# A nanobody interface on a PqqD family protein

The target, a PqqD family protein from Eubacteriales, had this sequence: MKYTKTISIDSLVRRAEYIDAADLNGEKVMMNLDKGRYFALNEVGSRIWDMMDRPLTVRDIVDAMTREYEIDEQSCAKEVLAFLGKMYDEELISVG

The starting nanobody had this sequence: EVQLVESGGGLVQAGGSLRLSCVASGITLGSNTLAWYRQPPGNERDWVATILGFATMYADSVKGRFTVSRDNAKNTLYLQMNSLEPEDTATYYCWDEDYDIWGQGTLVTVSS

The site comprised a target strand running from Gly36 to Leu41, the loop residue Asn42, and helical surfaces around Val44 and from Lys78 to Glu90. The nanobody met it mainly through CDR2, with additional contacts from CDR1, CDR3 and the framework. Residues are numbered sequentially along each chain, without an antibody numbering scheme.

All structures and binding outcomes here were computational predictions, not measurements. Each trial made substitutions in the working design, the best nanobody up to that point, and was compared with it.

## CDR2 against the helices

The first trial was F54I. The binder's Phe54 lay against target Val44, Gly45, Ile48, Glu79, Val80 and Phe83, and made a backbone hydrogen bond with Asn42. In the prediction, F54I strongly disfavored complex formation. The variant could not be placed reliably on the target. Isoleucine is hydrophobic but smaller and β-branched, so the pocket probably needed the reach and flat shape of a ring.

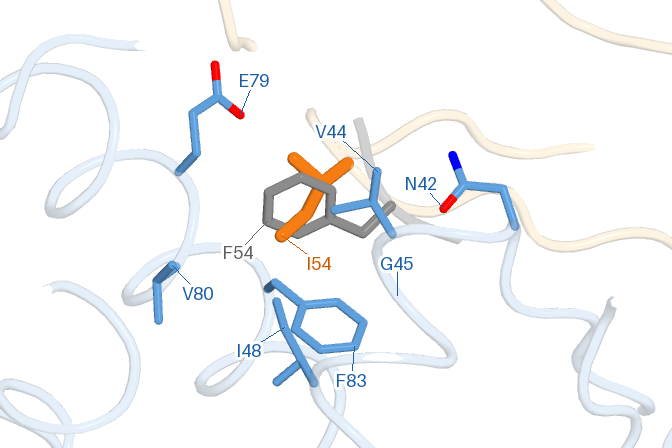
F54I is shown near target Val44, Ile48 and Phe83, with the old side chain gray, the new one orange and target residues blue. Only one of the repeated predictions is pictured each time, with dashes for its possible hydrogen bonds; the text counts only contacts that most of the models share.

L52W replaced a binder leucine that rested on target Phe83 and Lys86. The variant's modelled hold was neither firmer nor looser. Tryptophan added contacts with target Phe39 and Met87 and a hydrogen bond to the Phe83 backbone. However, binder Ser31 and Phe54 lost their packing against Glu79, and binder Gly53 lost its bond to Asn42, which may have cancelled the gains. Leucine stayed.

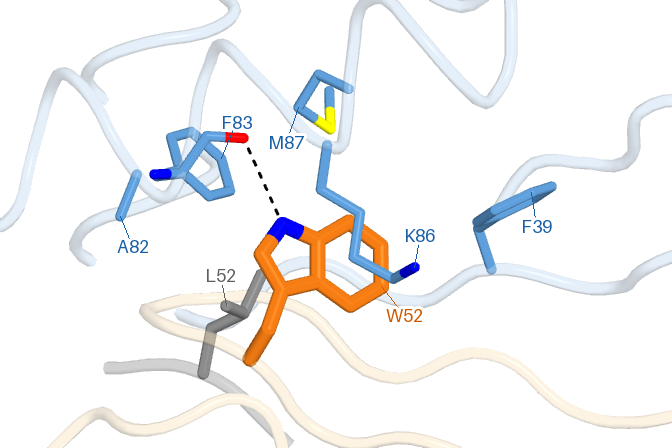
L52W is shown with target Phe39, Phe83, Lys86 and Met87.

G53P replaced a binder glycine whose backbone hydrogen-bonded to target Asn42. Much tighter binding was computed, and the variant became the working design. The proline ring settled against target Glu79 and Ala82, although the Asn42 bond disappeared, as did binder contacts with Phe83 (from Leu52), Leu41 (from Ala55) and Lys78 (from Asp98). Proline restricts backbone motion, so it may have held the loop in a suitable shape while adding nonpolar surface.

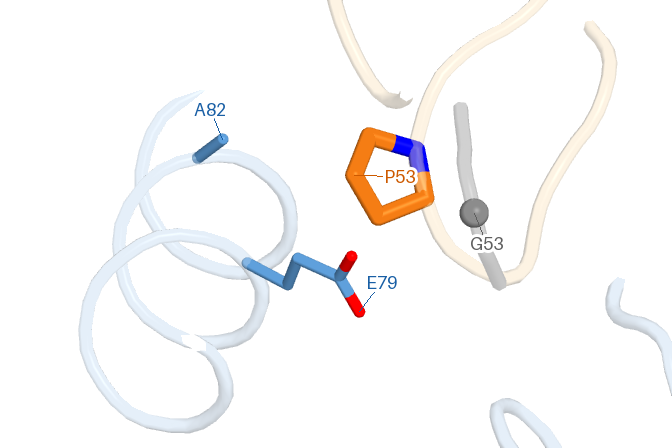
G53P is shown with target Glu79 and Ala82.

## The strand edge and neighboring CDR1

T56E altered a binder residue paired, backbone to backbone, with target Ala40. The variant was expected to keep about the same affinity and was not adopted. Glutamate preserved the hydrogen bond and added no contact, suggesting that the main chain did the work here.

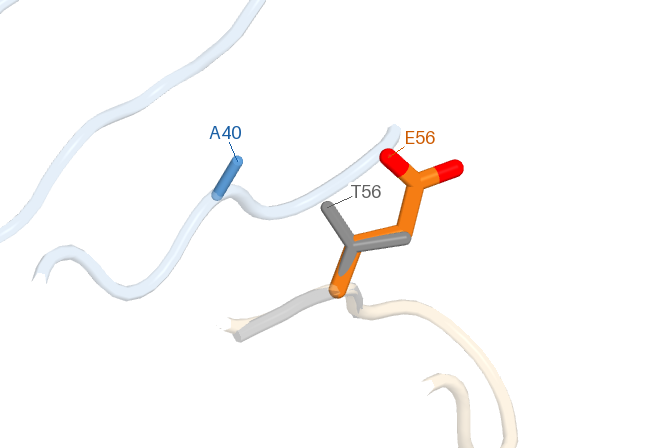
T56E is shown with target Ala40.

T33S removed a methyl group from a binder CDR1 threonine that only grazed target Lys86. The substitution was predicted to disfavor the complex strongly. Serine made no persistent target contact, but so small a loss did not explain the result. The threonine may have helped support the binder's own loops.

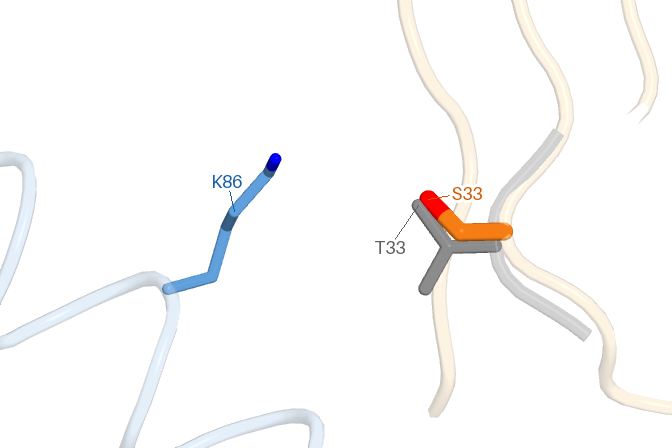
T33S is shown with target Lys86.

M57E replaced a binder methionine lying against target Phe39, Lys86 and Glu90. The modelled hold was looser. Glutamate still touched Phe39 and formed a salt bridge with target Arg37, but it lost Lys86 and brought a negative charge close to Glu90. Repulsion and the cost of partly burying a charge probably outweighed the new ion pair.

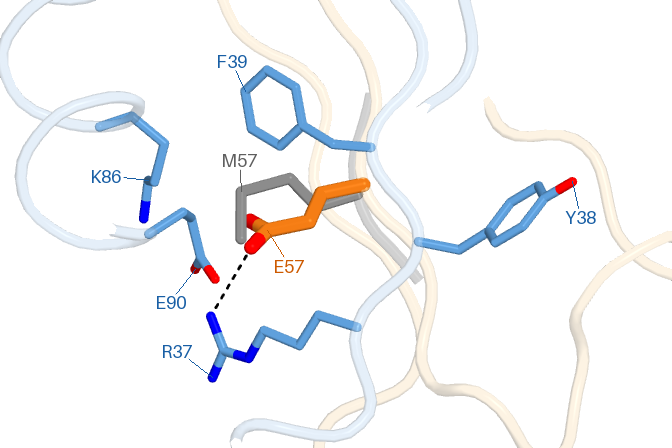
M57E is shown with target Arg37, Phe39, Lys86 and Glu90.

N32S+M57F changed the same methionine together with binder Asn32, which brushed target Lys78. Much weaker binding was computed for the pair. Ser32 had no lasting target contact, while Phe57 kept the methionine's partners. Binder Pro53 left target Ala82 and gained a backbone bond to Asn42. A rigid ring may have shifted the loop, but the loss could not be assigned to either substitution.

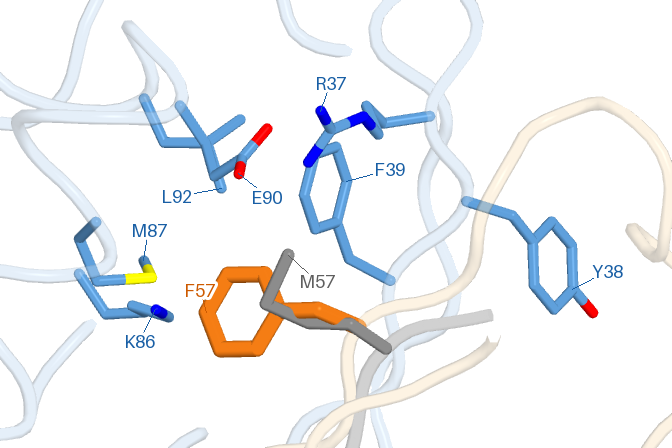
M57F is shown with target residues including Phe39, Lys86 and Glu90.

S31V+L52W replaced binder Ser31, which touched and hydrogen-bonded to target Glu79, and binder Leu52, which now rested only on Lys86. The variant was predicted to gain affinity, and both substitutions entered the working design.

Val31 gave up the hydrogen bond but lay against target Lys78, Glu79 and Ala82. Trp52 contacted Phe39, Phe83 and Lys86 and bonded to the Phe83 backbone. Binder Thr33 also settled against Lys86. Against these gains, binder Met57 and Tyr58 lost packing with Lys86 and Tyr38 respectively, and binder Glu97 approached the like-charged Asp89. Broader nonpolar coverage of the helix was a plausible cause of the improvement. L52W had been neutral before Pro53 was present, and S31V was never tried alone, so neither could be credited separately.

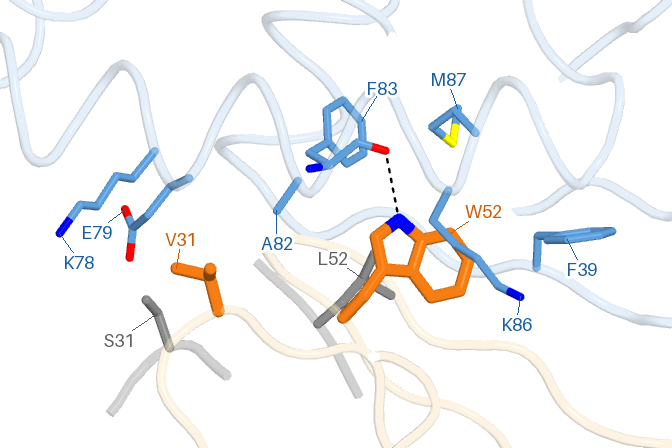
S31V+L52W is shown with target Phe39, Lys78, Glu79, Ala82, Phe83 and Lys86.

## The far end of CDR2

A59Q lengthened a binder alanine that had only marginal contact with target Gly36. The substitution seemed, in the model, to leave complex formation unaffected, and alanine stayed. Glutamine made the same faint contact, as might be expected at the rim of an interface.

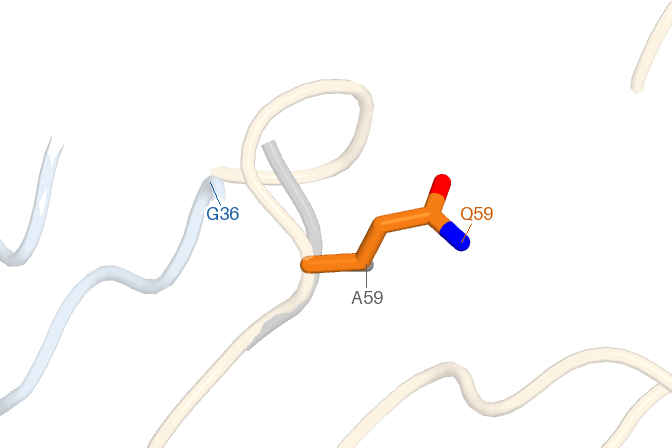
A59Q is shown with target Gly36.

Y58S removed the ring from binder Tyr58, whose backbone bonded to that of target Tyr38. The predicted hold was essentially unchanged, and tyrosine was kept. Serine maintained the bond, so the pairing apparently did not depend on an aromatic side chain.

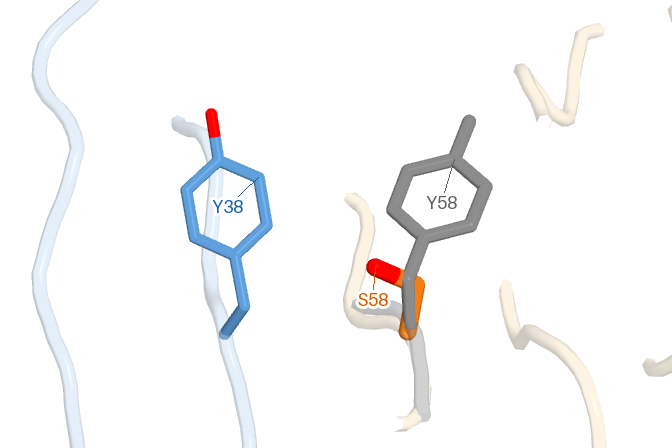
Y58S is shown with target Tyr38.

## Around target Phe39 and Phe83

W52D replaced the binder tryptophan that spanned target Phe39, Phe83 and Lys86 and bonded to the Phe83 backbone. Computed binding was much weaker. Aspartate scarcely reached Phe83, and binder Val31 and Pro53 both left Ala82. New contacts with target Glu79, Asn42 and Leu41 elsewhere did not compensate. A short, charged side chain probably could not cover a patch that had accommodated both leucine and tryptophan.

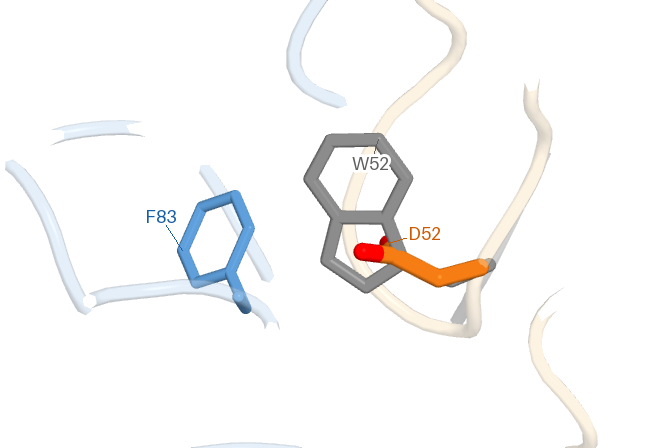
W52D is shown with target Phe83, with the old binder laid onto the new pose.

F54Q replaced the binder ring seated among target Val44, Gly45, Ile48, Glu79 and Phe83, beside the backbone bond to Asn42. The variant was expected to lose much of its affinity. As with isoleucine, no dependable bound arrangement emerged. That both a polar and an aliphatic replacement fared so poorly suggested that Phe54 anchored the interface through shape as well as hydrophobicity.

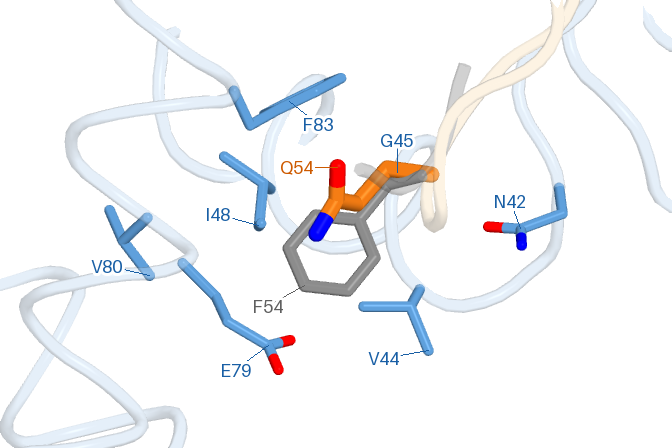
F54Q is shown with target residues including Val44, Ile48 and Phe83.

M57R placed a positive charge where the binder methionine touched target Phe39 and Glu90. The prediction strongly disfavored this complex. Arginine kept Phe39 and formed a salt bridge with Glu90, but came close to the positively charged Arg37 and Lys86. Binder Tyr58 and Lys63 lost their contacts with target Tyr38, and Pro53 left Glu79. With both charges present on the target, glutamate and arginine each met a repelling neighbor, which probably explained the preference for neutral methionine.

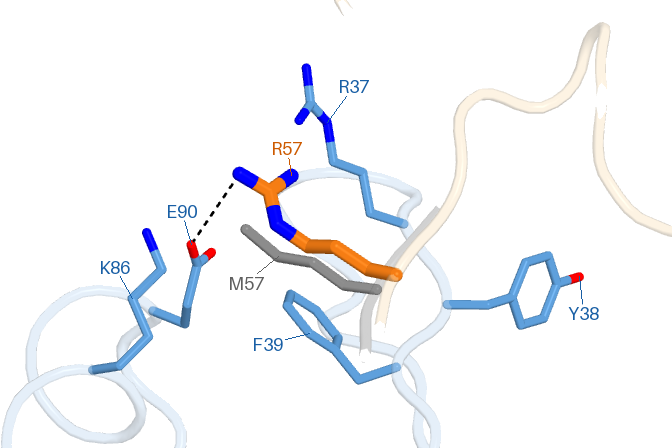
M57R is shown with target Arg37, Phe39, Lys86 and Glu90.

W52L+P53Y restored the original leucine in place of binder Trp52, which covered target Phe39, Phe83 and Lys86, and replaced Pro53, which touched Glu79 and Ala82. The modelled hold was far looser. Leu52 contacted Ala82, Phe83 and Lys86 but lacked the Phe39 contact and the hydrogen bond. Tyr53 touched Glu79 and bonded through its backbone to Asn42, while binder Asp98 regained its salt bridge with Lys78. Lost packing and a less constrained loop might both have contributed, but their effects were not separated.

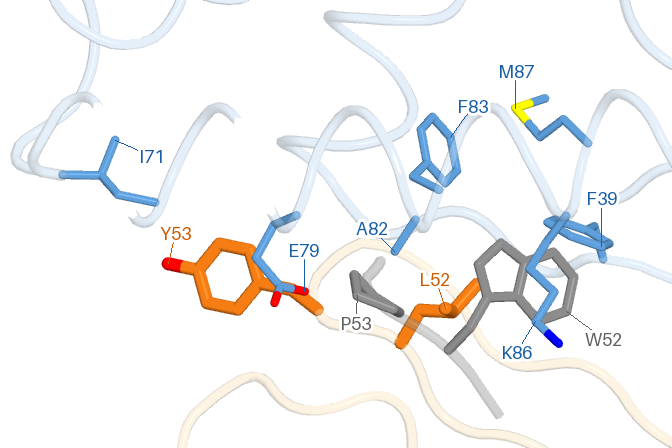
W52L+P53Y is shown with target residues including Phe39, Glu79, Ala82, Phe83 and Lys86.

A55G removed the binder methyl group that rested on target Phe83. Much weaker binding was computed. Glycine only skimmed target Ala40 and Leu41, and binder Pro53 lost contact with Glu79. The substitution probably left a gap and made the loop more flexible.

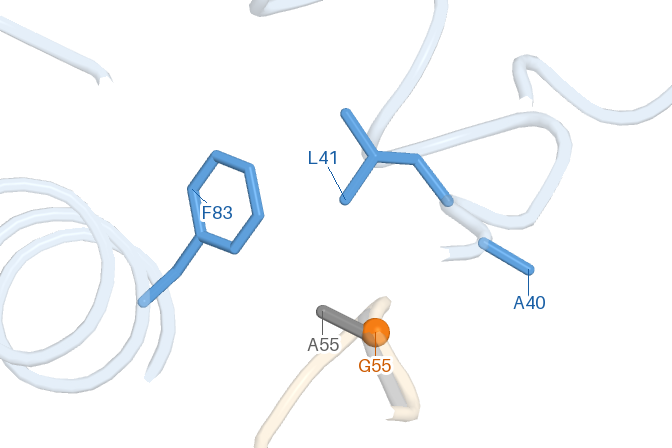
A55G is shown with target Ala40, Leu41 and Phe83.

## The rim and the center of the site

A59R introduced a long, charged side chain where the binder alanine grazed target Gly36. Predicted affinity stayed about the same, and the substitution was not adopted. Like glutamine, arginine found no further partner, consistent with a side chain facing solvent.

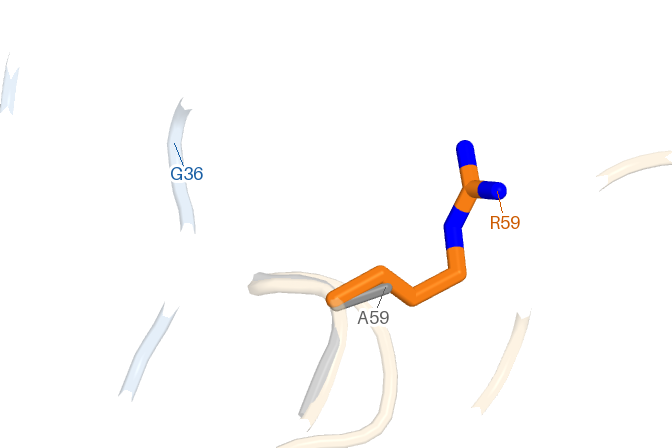
A59R is shown with target Gly36.

T33S+W52D changed binder Thr33, now against target Lys86, and Trp52, against Phe39, Phe83 and Lys86. The pair was predicted to disfavor complex formation strongly. Ser33 hydrogen-bonded to Lys86, but Asp52 made only glancing contact with Phe83 and Lys86, and the binder lost packing at Ala82 and between its Ala55 and Phe83. Each substitution had been damaging alone, T33S in an earlier design, and the new hydrogen bond apparently could not replace the nonpolar contacts.

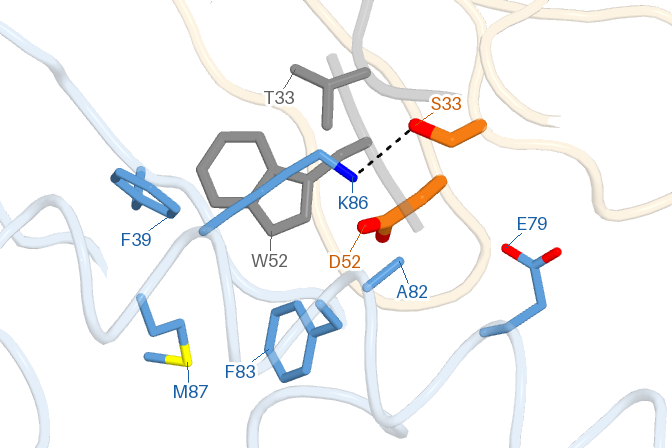
T33S+W52D is shown with target residues including Phe39, Ala82, Phe83 and Lys86.

A55V enlarged the binder alanine lying on target Phe83. The variant's modelled hold was looser. Valine kept that contact, and binder Trp52 and Asp60 gained packing with target Met87 and Gly36, but Pro53 again lost Glu79. Since glycine had been costlier still, the position seemed to need a small side chain, with alanine filling the space without displacing the loop.

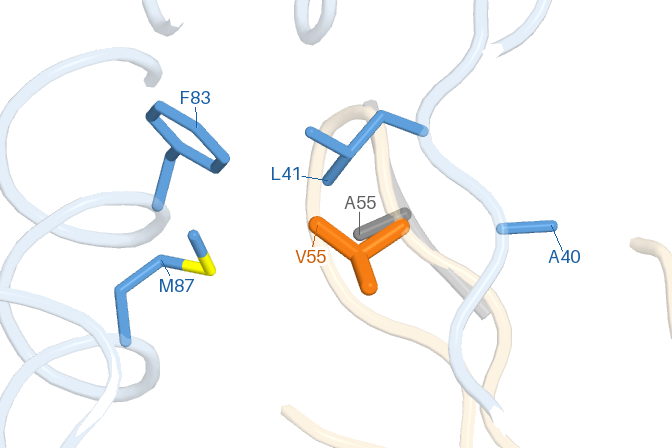
A55V is shown with target Ala40, Leu41, Phe83 and Met87.

## What the target favored

The best design carried S31V+L52W+G53P. It had a confidently modelled interface and was predicted to bind far better than the starting nanobody.

Its sequence was: EVQLVESGGGLVQAGGSLRLSCVASGITLGVNTLAWYRQPPGNERDWVATIWPFATMYADSVKGRFTVSRDNAKNTLYLQMNSLEPEDTATYYCWDEDYDIWGQGTLVTVSS

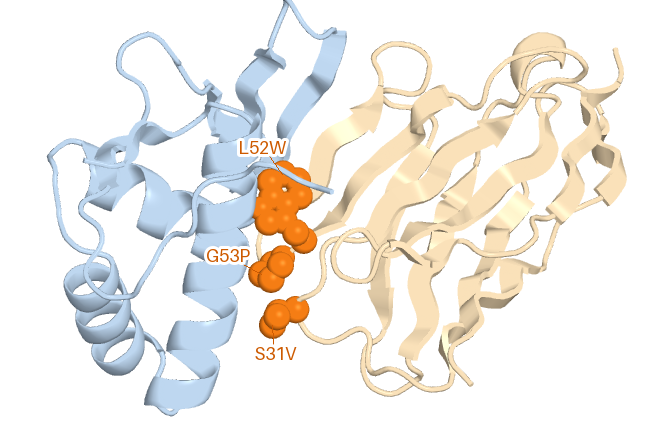
The whole final complex is shown with the target pale blue, the binder pale orange and the side chains that differ from the start as orange spheres.

The predictions favored a closely fitted, largely nonpolar CDR2. At its center were binder Phe54, in the pocket formed by target Val44, Gly45, Ile48 and Phe83, and Pro53, against Glu79 and Ala82. Position 52 suited a large hydrophobic residue, with tryptophan favored in combination with Val31. Position 55 suited alanine, position 57 neutral methionine, and position 33 threonine over serine.

Along the target strand, binder positions 56, 58 and 60 supplied backbone hydrogen bonds, and the side chains tried at 56, 58 and 59 made little difference. The predictions argued against replacing the ring at 54, placing a short acidic residue at 52, shrinking or enlarging Ala55, or putting either charge at 57, where a salt bridge came with a like charge close by.